# Mutation workshop: an antibody Fv against a cupin-domain protein

Target sequence: MSDKYELISNNAVPKFLEPENALELKTLLNSANSAGAVSVTEVEISGEHRKLRTNSILRTYYLVSGNLEFEVDGETGIFLNPGDLLTLKQGCEYSLKGNAKYLVMNTPAFKDGDDTYLM

Starting design, heavy and light variable domains: VH: QVQLVQSGGEVKKPGASVKVSCKASGYNFTYDAMSWVRQAPGQGLEWMGWILPHSGRIKYAQKVQGRVSMTIDTHTSTANMELRSLRSDDTAVYYCAKGSDPYDDSGDPYYMDVWGQGTTVTVSS VL: DVVMTQSPLSLPVTLGQPASISCRSSQSLLYKDDINLLSWFQQRPGQSPRRLIYKASTRDSGVPDRFSGSGSGTDFTLKISRVEAEDVGVYYCMQRVTASYTFGGGTKVEIK

This is the structural model for those sequences.
């Protein structure tokens, strides 16, 4: 096993159910396996995610498939097509909804306190 | 084979802090959620929160938000719960409980399928 | 918060007879119109709680088949087909559909 690379097999990553935000998710990179640099979470959403403020320095959404709509700082109608990427800077208040698979990435890696729920 | 062994009981004064530890064995500590539940004398069960070691996600019950910290030490397979600014109504038995293996056909790793033996915390003046 | 209401609060039963415990939630516990995020726990006197049932009706490994769970949405029932002496204790339901988990108040089963 080389310490210069690591293959994360998706099927080996456990699925986490978060029904309060309509999510099923797999954390592919976390603080431990990225040395704190980035977290990467594969998410399936089927409904509406509660409104929150991101406290992460940079949060990035990449749409893999399906339909996904954001409301960011009161602006509605932000629709992603598959292959689109949306970045949210620290302090953005937002919600999202749809039937989609996406990646969400935090730089640096997700830690407790990076999500502040507003409802 | 799966076991959760908790630290011993404690007597504390109001305003102090308590740390309850929970040592896990017999399963992969990294993936299953660890929940904390307390039970005041003669009362029912009250959920305090959970920590998911793999993602680093934590949820705290609103009643204890701001006074509680939950941590995981994967090196020692130990979960810790610290409750600060203790009040007399924090007197309770504190339990750790692990979730189901997420690869089981449950679909929900937060079901508390194995519980520790409990740790009695008494807060008295 | 989701309120979980159990009845009865106390349930004296004769050995060998059936027992039935009700749990009602203030909102639906159905996830994706498919899975009820409802569990049942048993706490024998002086012991830690033990999970009996998850997903409303699935028995945990090692739980005797005299225990069964049923119901959907907001109304749930735990049944013991023939109560044994070892079934004495307090039974709790719990929901996990919201960010804050909540337990029912408990039902004490005792031999009369």
């Amino acid at each position: 096993m080389s310490d210069k690379y690591e293959l994360i097999s998706n099927n080996a990553v456990p699925k986490f159910l978060e029904p309060e935000n309509a999510l099923e998710l797999k954390t592919l990179l976390n603080s431990a396996n990225s040395a704190g640099a980035v977290s990467v979470t594969e998410v399936e959403i089927s409904g509406e995610h509660r409104k929150l403020r991101t406290n992460s320095i940079l949060r990035t959404y990449y749409l893999v498939s399906g339909n996904l709509e954001f409301e960011v700082d009161g602006e509605t109608g932000i629709f992603l097509n598959p292959g689109d990427l949306l970045t949210l800077k620290q302090g953005c208040e937002y919600s999202l909804k749809g039937n989609a698979k996406y990646l969400v990435m935090n730089t640096p890696a997700f830690k407790d306190g990076d999500d502040t729920y507003l409802m | 084979q799966v076991q959760l062994v908790q630290s011993g009981g404690e007597v504390k004064k109001p305003g102090a802090s308590v740390k309850v530890s929970c040592k896990a064995s017999g399963y992969n500590f990294t993936y299953d959620a660890m929940s904390w539940v307390r039970q005041a004398p003669g009362q029912g069960l009250e959920w305090m929160g959970w920590i998911l070691p793999h993602s680093g996600r934590i949820k705290y019950a609103q009643k204890v938000q701001g006074r509680v910290s939950m941590t995981i030490d994967t090196h020692t397979s130990t979960a810790n719960m610290e409750l600060r600014s203790l009040r007399s109504d924090d007197t309770a038995v504190y339990y750790c409980a692990k979730g189901s293996d997420p690869y089981d056909d449950s679909g929900d790793p937060y079901y508390m399928d194995v519980w520790g033996q409990g740790t009695t915390v008494t807060v008295s003046s | 918060d989701v309120v979980m209401t159990q009845s009865p609060l106390s349930l004296p039963v004769t050995l060998g007879q059936p027992a039935s415990i009700s749990c009602r939630s203030s909102q639906s516990l159905l996830y994706k119109d498919d899975i009820n995020l409802l569990s049942w726990f048993q706490q024998r006197p002086g012991q830690s709680p033990r999970r009996l049932i998850y997903k409303a009706s699935t028995r945990d490994s090692g739980v005797p088949d005299r225990f069964s769970g049923s119901g959907s949405g907001t109304d749930f029932t735990l049944k013991i087909s023939r109560v044994e002496a070892e079934d004495v204790g307090v039974y709790y339901c719990m929901q996990r559909v919201t960010a804050s988990y909540t337990f029912g108040g408990g039902t004490k089963v005792e031999i009369k």

The target is the Cupin 2 conserved barrel domain-containing protein from an Actinomycetes bacterium; the sequence may be only one domain of it. Cupins are a large family of proteins built around a beta-barrel. Nothing here has been tested at the bench: the structures, like the binding outcomes, are a model's predictions.

H: marks the antibody's heavy chain and L: its light chain, each numbered sequentially; residues without a prefix are called target residues.

The site mixes greasy and acidic patches. Target Val13, Pro14, Phe16, Leu17 and Pro19 offer nonpolar surface, while target Glu18, Glu20, Glu24, Asp112 and Asp115 supply negative charge. In the starting model, H:Trp50, H:Leu52, H:Pro109 and H:Tyr110 gather around target Phe16, and H:Tyr31, H:Pro102 and H:Tyr103 lie against target Pro14. H:Arg57 pairs with target Glu18, and L:Lys32 with target Glu24. L:Tyr31 and L:Leu37 cover target Leu17 and Pro19.

Each step asks what a mutation does to the baseline, the best design so far.

## Step 1: L:Lys32Arg

What happens when one positively charged side chain replaces another? L:Lys32, in CDR-L1, forms a salt bridge with target Glu24.

Prediction: the mutation is disfavored by the calculation, and the baseline stays. The model settles on no reliable placement for the variant, so its contacts can't be read. Since the charge is unchanged, arginine's greater bulk may be the difficulty.

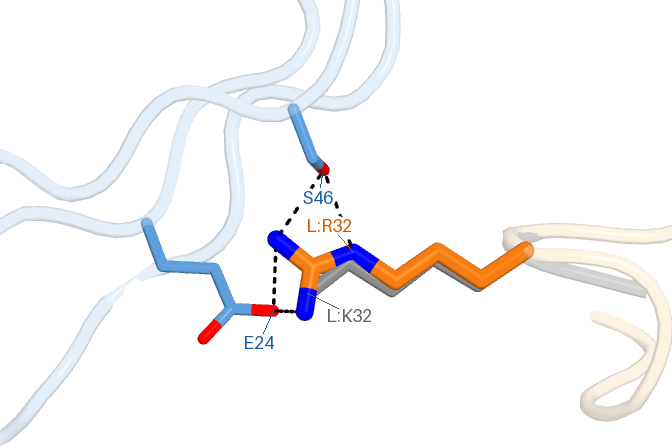
Close-up of L:Lys32Arg near target Glu24 and Ser46, with the old side chain gray, the new one orange and the target's residues blue. In every panel, a dashed line is a polar contact in that particular model; the text follows the consensus of the predictions, so the two can differ.

## Step 2: H:Ser55Arg with L:Lys32Arg

What if the light-chain mutation is joined by one in CDR-H2? H:Ser55 is a small residue resting on target Thr27; L:Lys32 again pairs with target Glu24.

Prediction: the pair underperforms the baseline in silico by a wide margin, so neither mutation is kept. Again the variant has no dependable pose. Placing a long, charged side chain where serine sat may cause crowding, but this step can't separate the two changes.

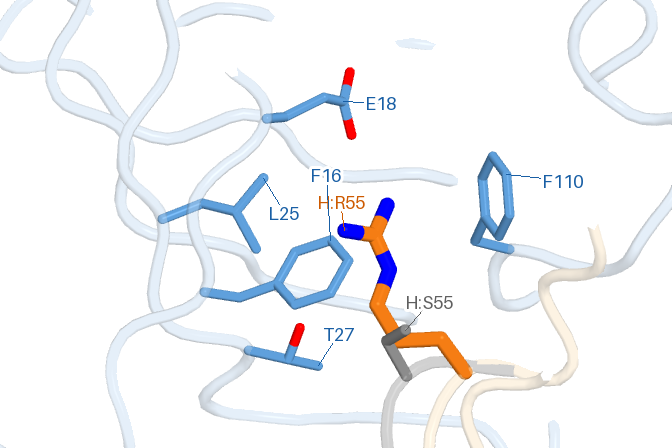
Close-up of H:Ser55Arg, with target Phe16, Glu18, Leu25, Thr27 and Phe110.

## Step 3: H:Ser55Arg

What does the heavy-chain mutation do alone? The residue replaced is the same H:Ser55, against target Thr27.

Prediction: predicted binding is far weaker, and the baseline is unchanged. No trustworthy pose emerges, but the large loss now belongs to this mutation alone. The likely reason is size: the spot beside target Thr27 appears to suit a small residue.

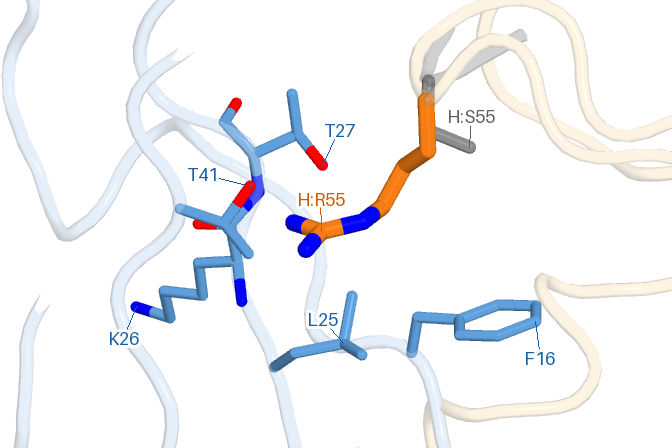
Close-up of H:Ser55Arg laid onto the earlier design's pose, with target Phe16, Leu25, Lys26, Thr27 and Thr41.

## Step 4: H:Asp32Ser

Can a residue without a steady target contact matter? H:Asp32 sits in CDR-H1, next to H:Tyr31, and touches nothing on the target consistently.

Prediction: predicted affinity rises, and the design with H:Ser32 becomes the baseline. The serine makes no steady contact either, so contacts don't explain the gain. Removing a negative charge near an acidic site may help, though that is only an inference.

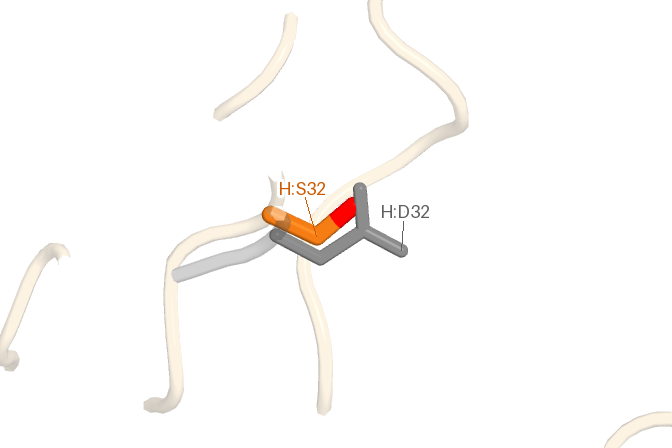
Close-up of H:Asp32Ser, where no target residue is close enough to be drawn.

## Step 5: H:Arg57Lys with L:Lys32His

How do two changes at charged positions fare together? H:Arg57, in CDR-H2, lies against target Phe110 and now forms its salt bridge with target Asp115. L:Lys32 pairs with target Glu24.

Prediction: the double variant is strongly disfavored by the calculation, and the baseline holds. Its pose is too uncertain to interpret. Histidine is largely uncharged at neutral pH, so a weakened pairing with target Glu24 may contribute; the share due to H:Arg57Lys is unknown.

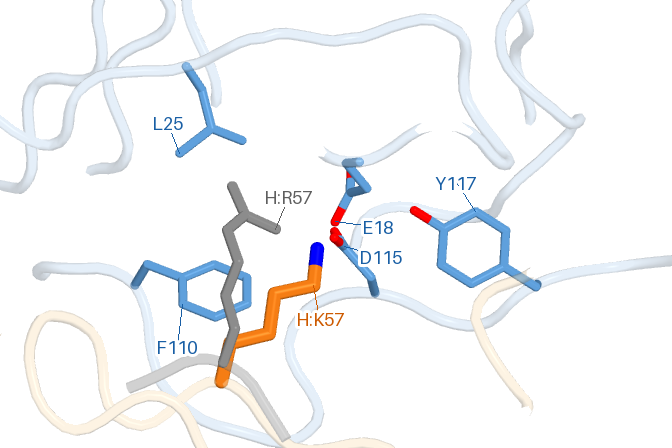
Close-up of H:Arg57Lys laid onto the earlier design's pose, with target Glu18, Leu25, Phe110, Asp115 and Tyr117.

## Step 6: H:Tyr31His with H:Tyr103Gln

What if two tyrosines give way to more polar residues? H:Tyr31 rests on target Pro14. H:Tyr103, in CDR-H3, touches target Ala12 and Pro14, and its side chain hydrogen-bonds to the backbone of target Ala12.

Prediction: predicted affinity is essentially level, and the baseline remains. H:His31 still covers target Pro14, while the H:Gln103 side chain bonds instead to the backbone of target Asn11. H:His54 gains contact with target Pro14, and H:Pro102 with target Lys15. These gains may offset what H:Tyr103 gave up.

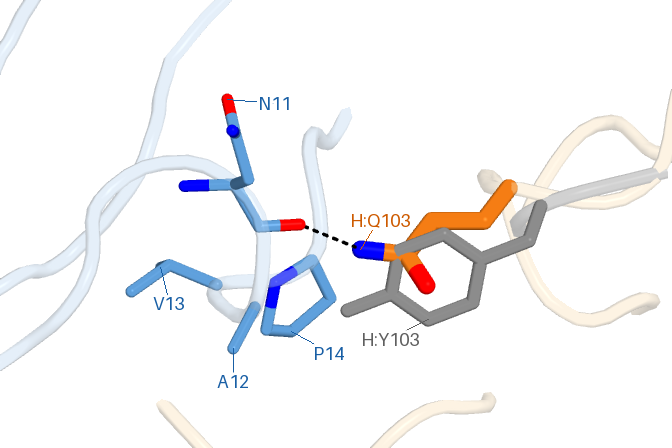
Close-up of H:Tyr103Gln, with target Asn11, Ala12, Val13 and Pro14.

## Step 7: H:Tyr110Asn

How much does one aromatic ring on target Phe16 count for? H:Tyr110, in CDR-H3, is one of several residues gathered there.

Prediction: the calculation sees no real difference, and the baseline stays put. H:Asn110 has no steady target contact, so the tyrosine's contact is lost at little predicted cost. Perhaps the neighboring residues cover target Phe16 well enough without it.

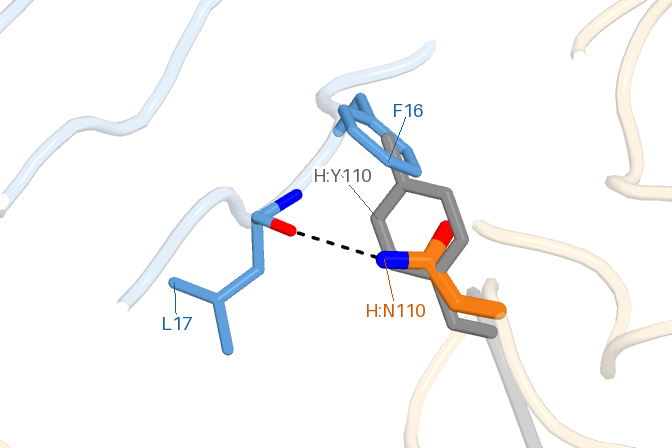
Close-up of H:Tyr110Asn, with target Phe16 and Leu17.

## Step 8: H:Pro109Leu with L:Lys32His

What follows from changing a CDR-H3 proline along with the light-chain lysine? H:Pro109 lies against target Phe16, and L:Lys32 pairs with target Glu24.

Prediction: predicted binding is much weaker, and both mutations are dropped. The model gives no firm pose. Loss of positive charge opposite target Glu24 is a plausible factor, but the two effects can't be separated.

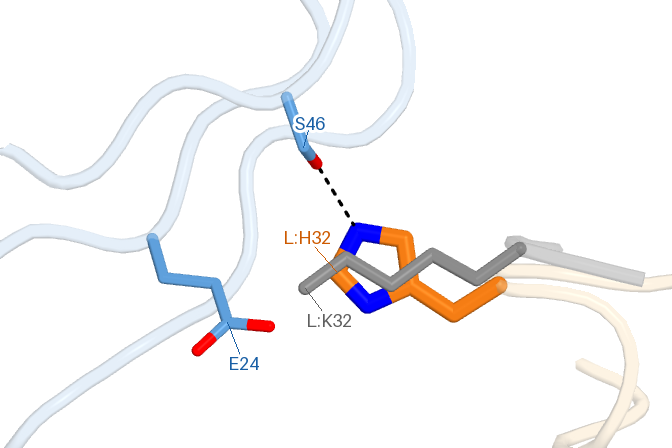
Close-up of L:Lys32His, with target Glu24 and Ser46.

## Step 9: L:Arg96Lys with L:Ala99Arg

Can CDR-L3 exchange one basic residue and gain another? The L:Arg96 side chain hydrogen-bonds to the backbone of target Leu17, while small L:Ala99 only grazes target Glu20.

Prediction: the pair underperforms in silico by a large margin, leaving the baseline as it was. No new contacts can be read with confidence. Added charge near target Glu20 evidently doesn't rescue the variant; the bulk of arginine at L:99 may be a problem.

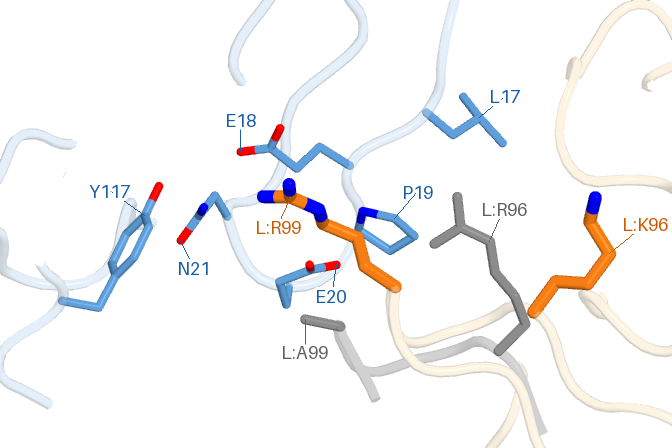
Close-up of L:Ala99Arg and L:Arg96Lys, with target Leu17, Glu18, Pro19, Glu20, Asn21 and Tyr117.

## Step 10: H:Tyr31Arg with H:Tyr110Arg

Do two arginines suit this acidic site? H:Tyr31 touches target Pro14, and H:Tyr110 touches target Phe16.

Prediction: the calculation disfavors the pair, and the baseline survives. Yet new contacts do form. H:Arg31 keeps target Pro14 and bonds to the backbone of target Ala12; H:Arg110 bonds to the backbone of target Leu17, touches target Glu18 and forms a salt bridge with target Glu20. The contacts don't explain the loss.

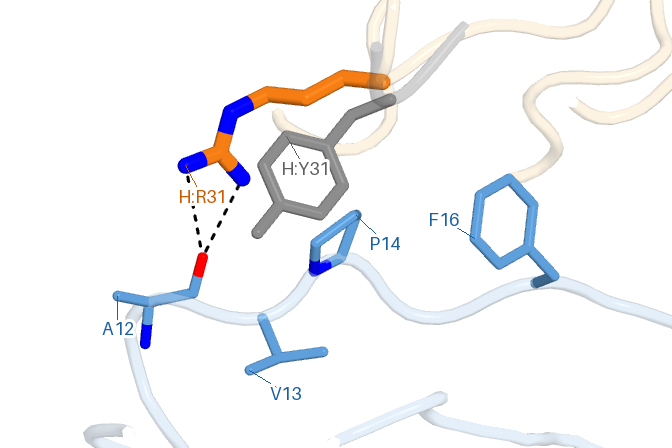
Close-up of H:Tyr31Arg, with target Ala12, Val13, Pro14 and Phe16.

## Step 11: H:Ile58Leu with H:Pro109Ile

What do two swaps among nonpolar residues do? H:Ile58, in CDR-H2, rests on target Asp112, and H:Pro109 on target Phe16.

Prediction: predicted affinity falls, so the baseline is retained. H:Leu58 keeps its neighbor, but H:Ile109 has no steady target contact. Losing nonpolar contact with target Phe16 may explain the drop, though the mutations were not tried separately.

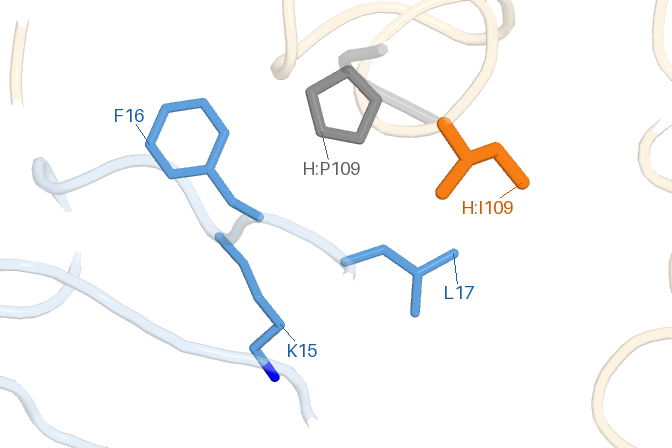
Close-up of H:Pro109Ile, with target Lys15, Phe16 and Leu17.

## Step 12: H:Leu52Tyr with H:His54Asn

How does CDR-H2 respond to two changes at once? H:Leu52 lies on target Phe16. H:His54 touches target Thr27, its side chain bonds to that residue's backbone, and it also hydrogen-bonds to target Asn30, partly through its own backbone.

Prediction: the double variant outperforms the baseline in silico and replaces it. H:Tyr52 still covers target Phe16, and H:Asn54 keeps the bond to the backbone of target Thr27 and its own backbone's bond to target Asn30. H:Tyr31 now reaches target Val13, H:Trp50 target Phe16 and L:Tyr31 target Glu24, while H:Ser55 loses target Thr27. An aromatic partner for target Phe16 may help, but the credit is shared.

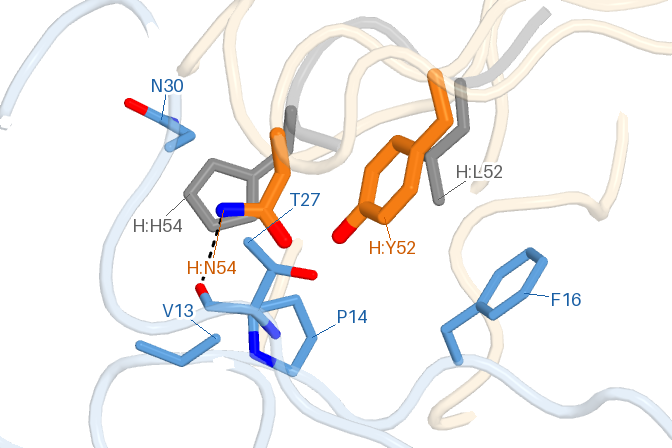
Close-up of H:His54Asn and H:Leu52Tyr, with target Val13, Pro14, Phe16, Thr27 and Asn30.

## Step 13: H:Arg57Phe

Can an aromatic residue stand in for H:Arg57? The arginine forms salt bridges with target Glu18 and Asp115 and lies against target Phe110.

Prediction: predicted binding is far weaker, and the baseline keeps its arginine. The variant has no reliable pose. Phenylalanine can't pair with the two acidic residues, which is the likeliest reason.

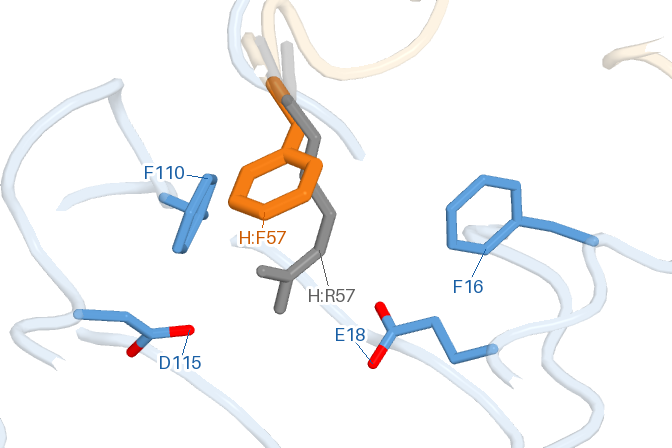
Close-up of H:Arg57Phe laid onto the earlier design's pose, with target Phe16, Glu18, Phe110 and Asp115.

## Step 14: H:Tyr52Val

Does the residue facing target Phe16 need a ring? H:Tyr52 currently covers it.

Prediction: the mutation is disfavored by the calculation, and the baseline keeps H:Tyr52. H:Val52 still touches target Phe16, but H:Tyr31 loses target Val13, H:Trp50 loses target Phe16, and H:Asn54 loses its bond to the backbone of target Thr27. Valine's smaller, non-aromatic side chain probably fills this spot less well.

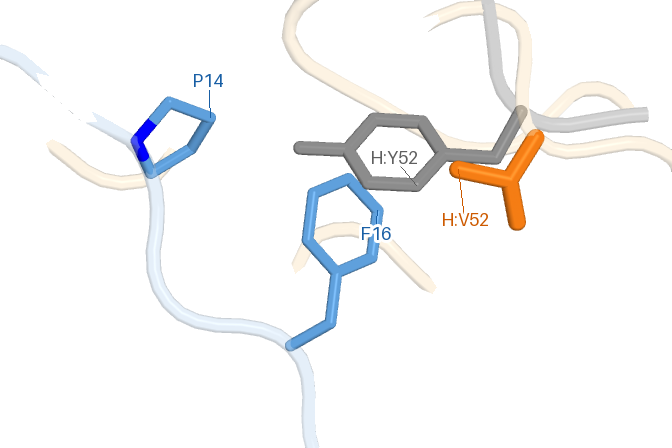
Close-up of H:Tyr52Val, with target Pro14 and Phe16.

## Step 15: H:Asn54Arg with L:Val97Pro

What does a larger residue at H:54 do, alongside a change in CDR-L3? The H:Asn54 side chain bonds to the backbone of target Thr27, and its backbone to target Asn30. L:Val97 makes only slight contact with target Pro19 and Glu20.

Prediction: predicted affinity falls, and the baseline stands. H:Arg54 keeps both bonds and adds contact with target Pro14 and Thr27; L:Pro97 is as marginal as before. However, H:Tyr31 loses target Val13 and L:Tyr31 loses target Glu24. Arginine's bulk may disturb its surroundings, but the pair leaves this unsettled.

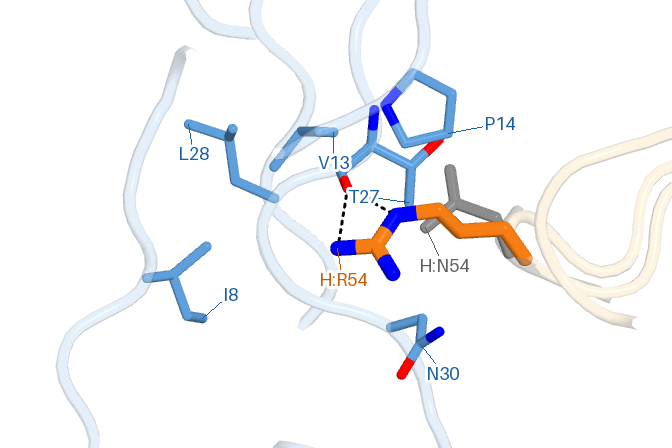
Close-up of H:Asn54Arg, with target Ile8, Val13, Pro14, Thr27, Leu28 and Asn30.

## Step 16: H:Gly107Ile with H:Tyr111Phe

Can CDR-H3 change at positions with little or no target contact? H:Gly107 comes only marginally near target Lys15, and H:Tyr111 has no steady contact.

Prediction: the pair is favored by the calculation and becomes the baseline. H:Ile107 has slight contact with target Lys15 and Leu17; H:Phe111 still has none that is steady. Extra nonpolar surface near target Leu17 may help, but such faint contacts explain little.

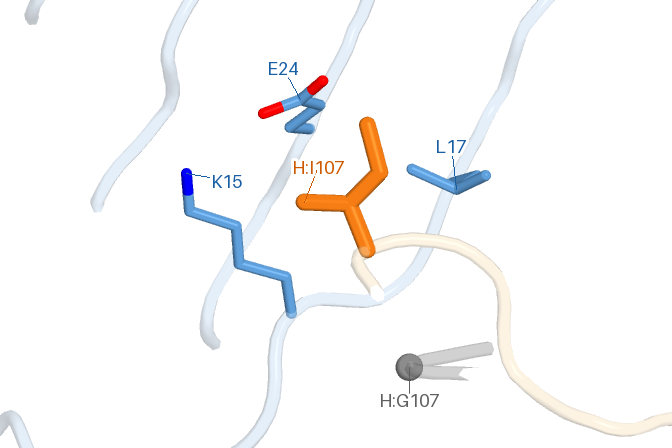
Close-up of H:Gly107Ile, the old binder laid onto the new pose, with target Lys15, Leu17 and Glu24.

## Step 17: H:Tyr31Ile

Is nonpolar character enough at H:31? H:Tyr31 touches target Val13 and Pro14.

Prediction: predicted binding is weaker, and the baseline keeps its tyrosine. H:Ile31 holds target Pro14 but loses target Val13. The absence of an aromatic ring is a likely reason.

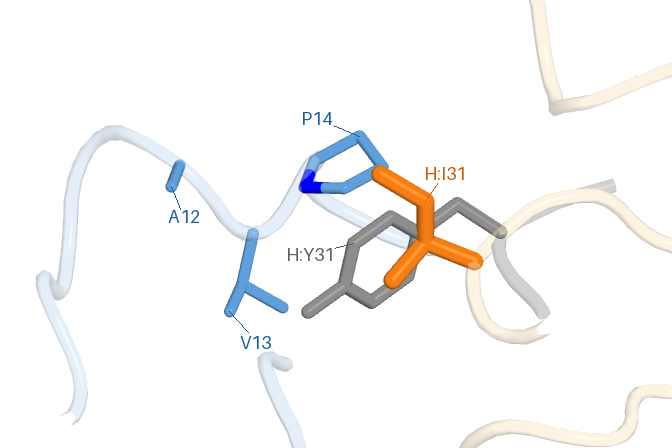
Close-up of H:Tyr31Ile, with target Ala12, Val13 and Pro14.

## The overall best design

The baseline after step 16 finishes as the overall best, with a large predicted improvement over the start. It carries H:Asp32Ser, H:Leu52Tyr, H:His54Asn, H:Gly107Ile and H:Tyr111Phe.

Final design: VH: QVQLVQSGGEVKKPGASVKVSCKASGYNFTYSAMSWVRQAPGQGLEWMGWIYPNSGRIKYAQKVQGRVSMTIDTHTSTANMELRSLRSDDTAVYYCAKGSDPYDDSIDPYFMDVWGQGTTVTVSS VL: DVVMTQSPLSLPVTLGQPASISCRSSQSLLYKDDINLLSWFQQRPGQSPRRLIYKASTRDSGVPDRFSGSGSGTDFTLKISRVEAEDVGVYYCMQRVTASYTFGGGTKVEIK

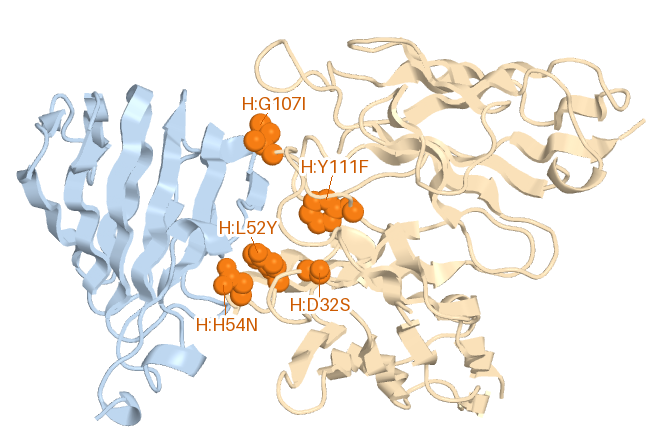
The whole final complex, with the target pale blue, the binder pale orange and the side chains that differ from the start shown as orange spheres.

## What this target wants from a binder

The predictions favor aromatic cover over the nonpolar patch. At H:52, tyrosine is preferred to valine against target Phe16. At H:31, tyrosine is preferred to isoleucine, while histidine is tolerated in a pair that comes out level. H:Tyr110 looks dispensable, since asparagine there costs little. H:Pro109 is best left alone, though both of its replacements were tested with partners.

They also favor basic residues facing the acids. H:Arg57 should stay: phenylalanine is heavily penalized, and lysine does badly in a pair. L:Lys32 should stay lysine, since even arginine is predicted to be worse. Positive charge is no cure-all, however: the variants that add arginine at H:31 and H:110, H:54, H:55 or L:99 all lose ground, though only H:Ser55Arg was tested alone.

Small residues suit H:55 and probably L:99, and a compact polar asparagine serves well at H:54. L:Arg96 is worth keeping for its bond to the backbone of target Leu17. H:Trp50, H:Pro102, L:Tyr31 and L:Leu37 also line the modelled interface, but were never mutated, so their importance is unproven even in silico.

Finally, residues with little or no target contact still matter: H:Asp32Ser is predicted to help by itself, and H:Gly107Ile with H:Tyr111Phe as a pair, for reasons the contacts don't reveal.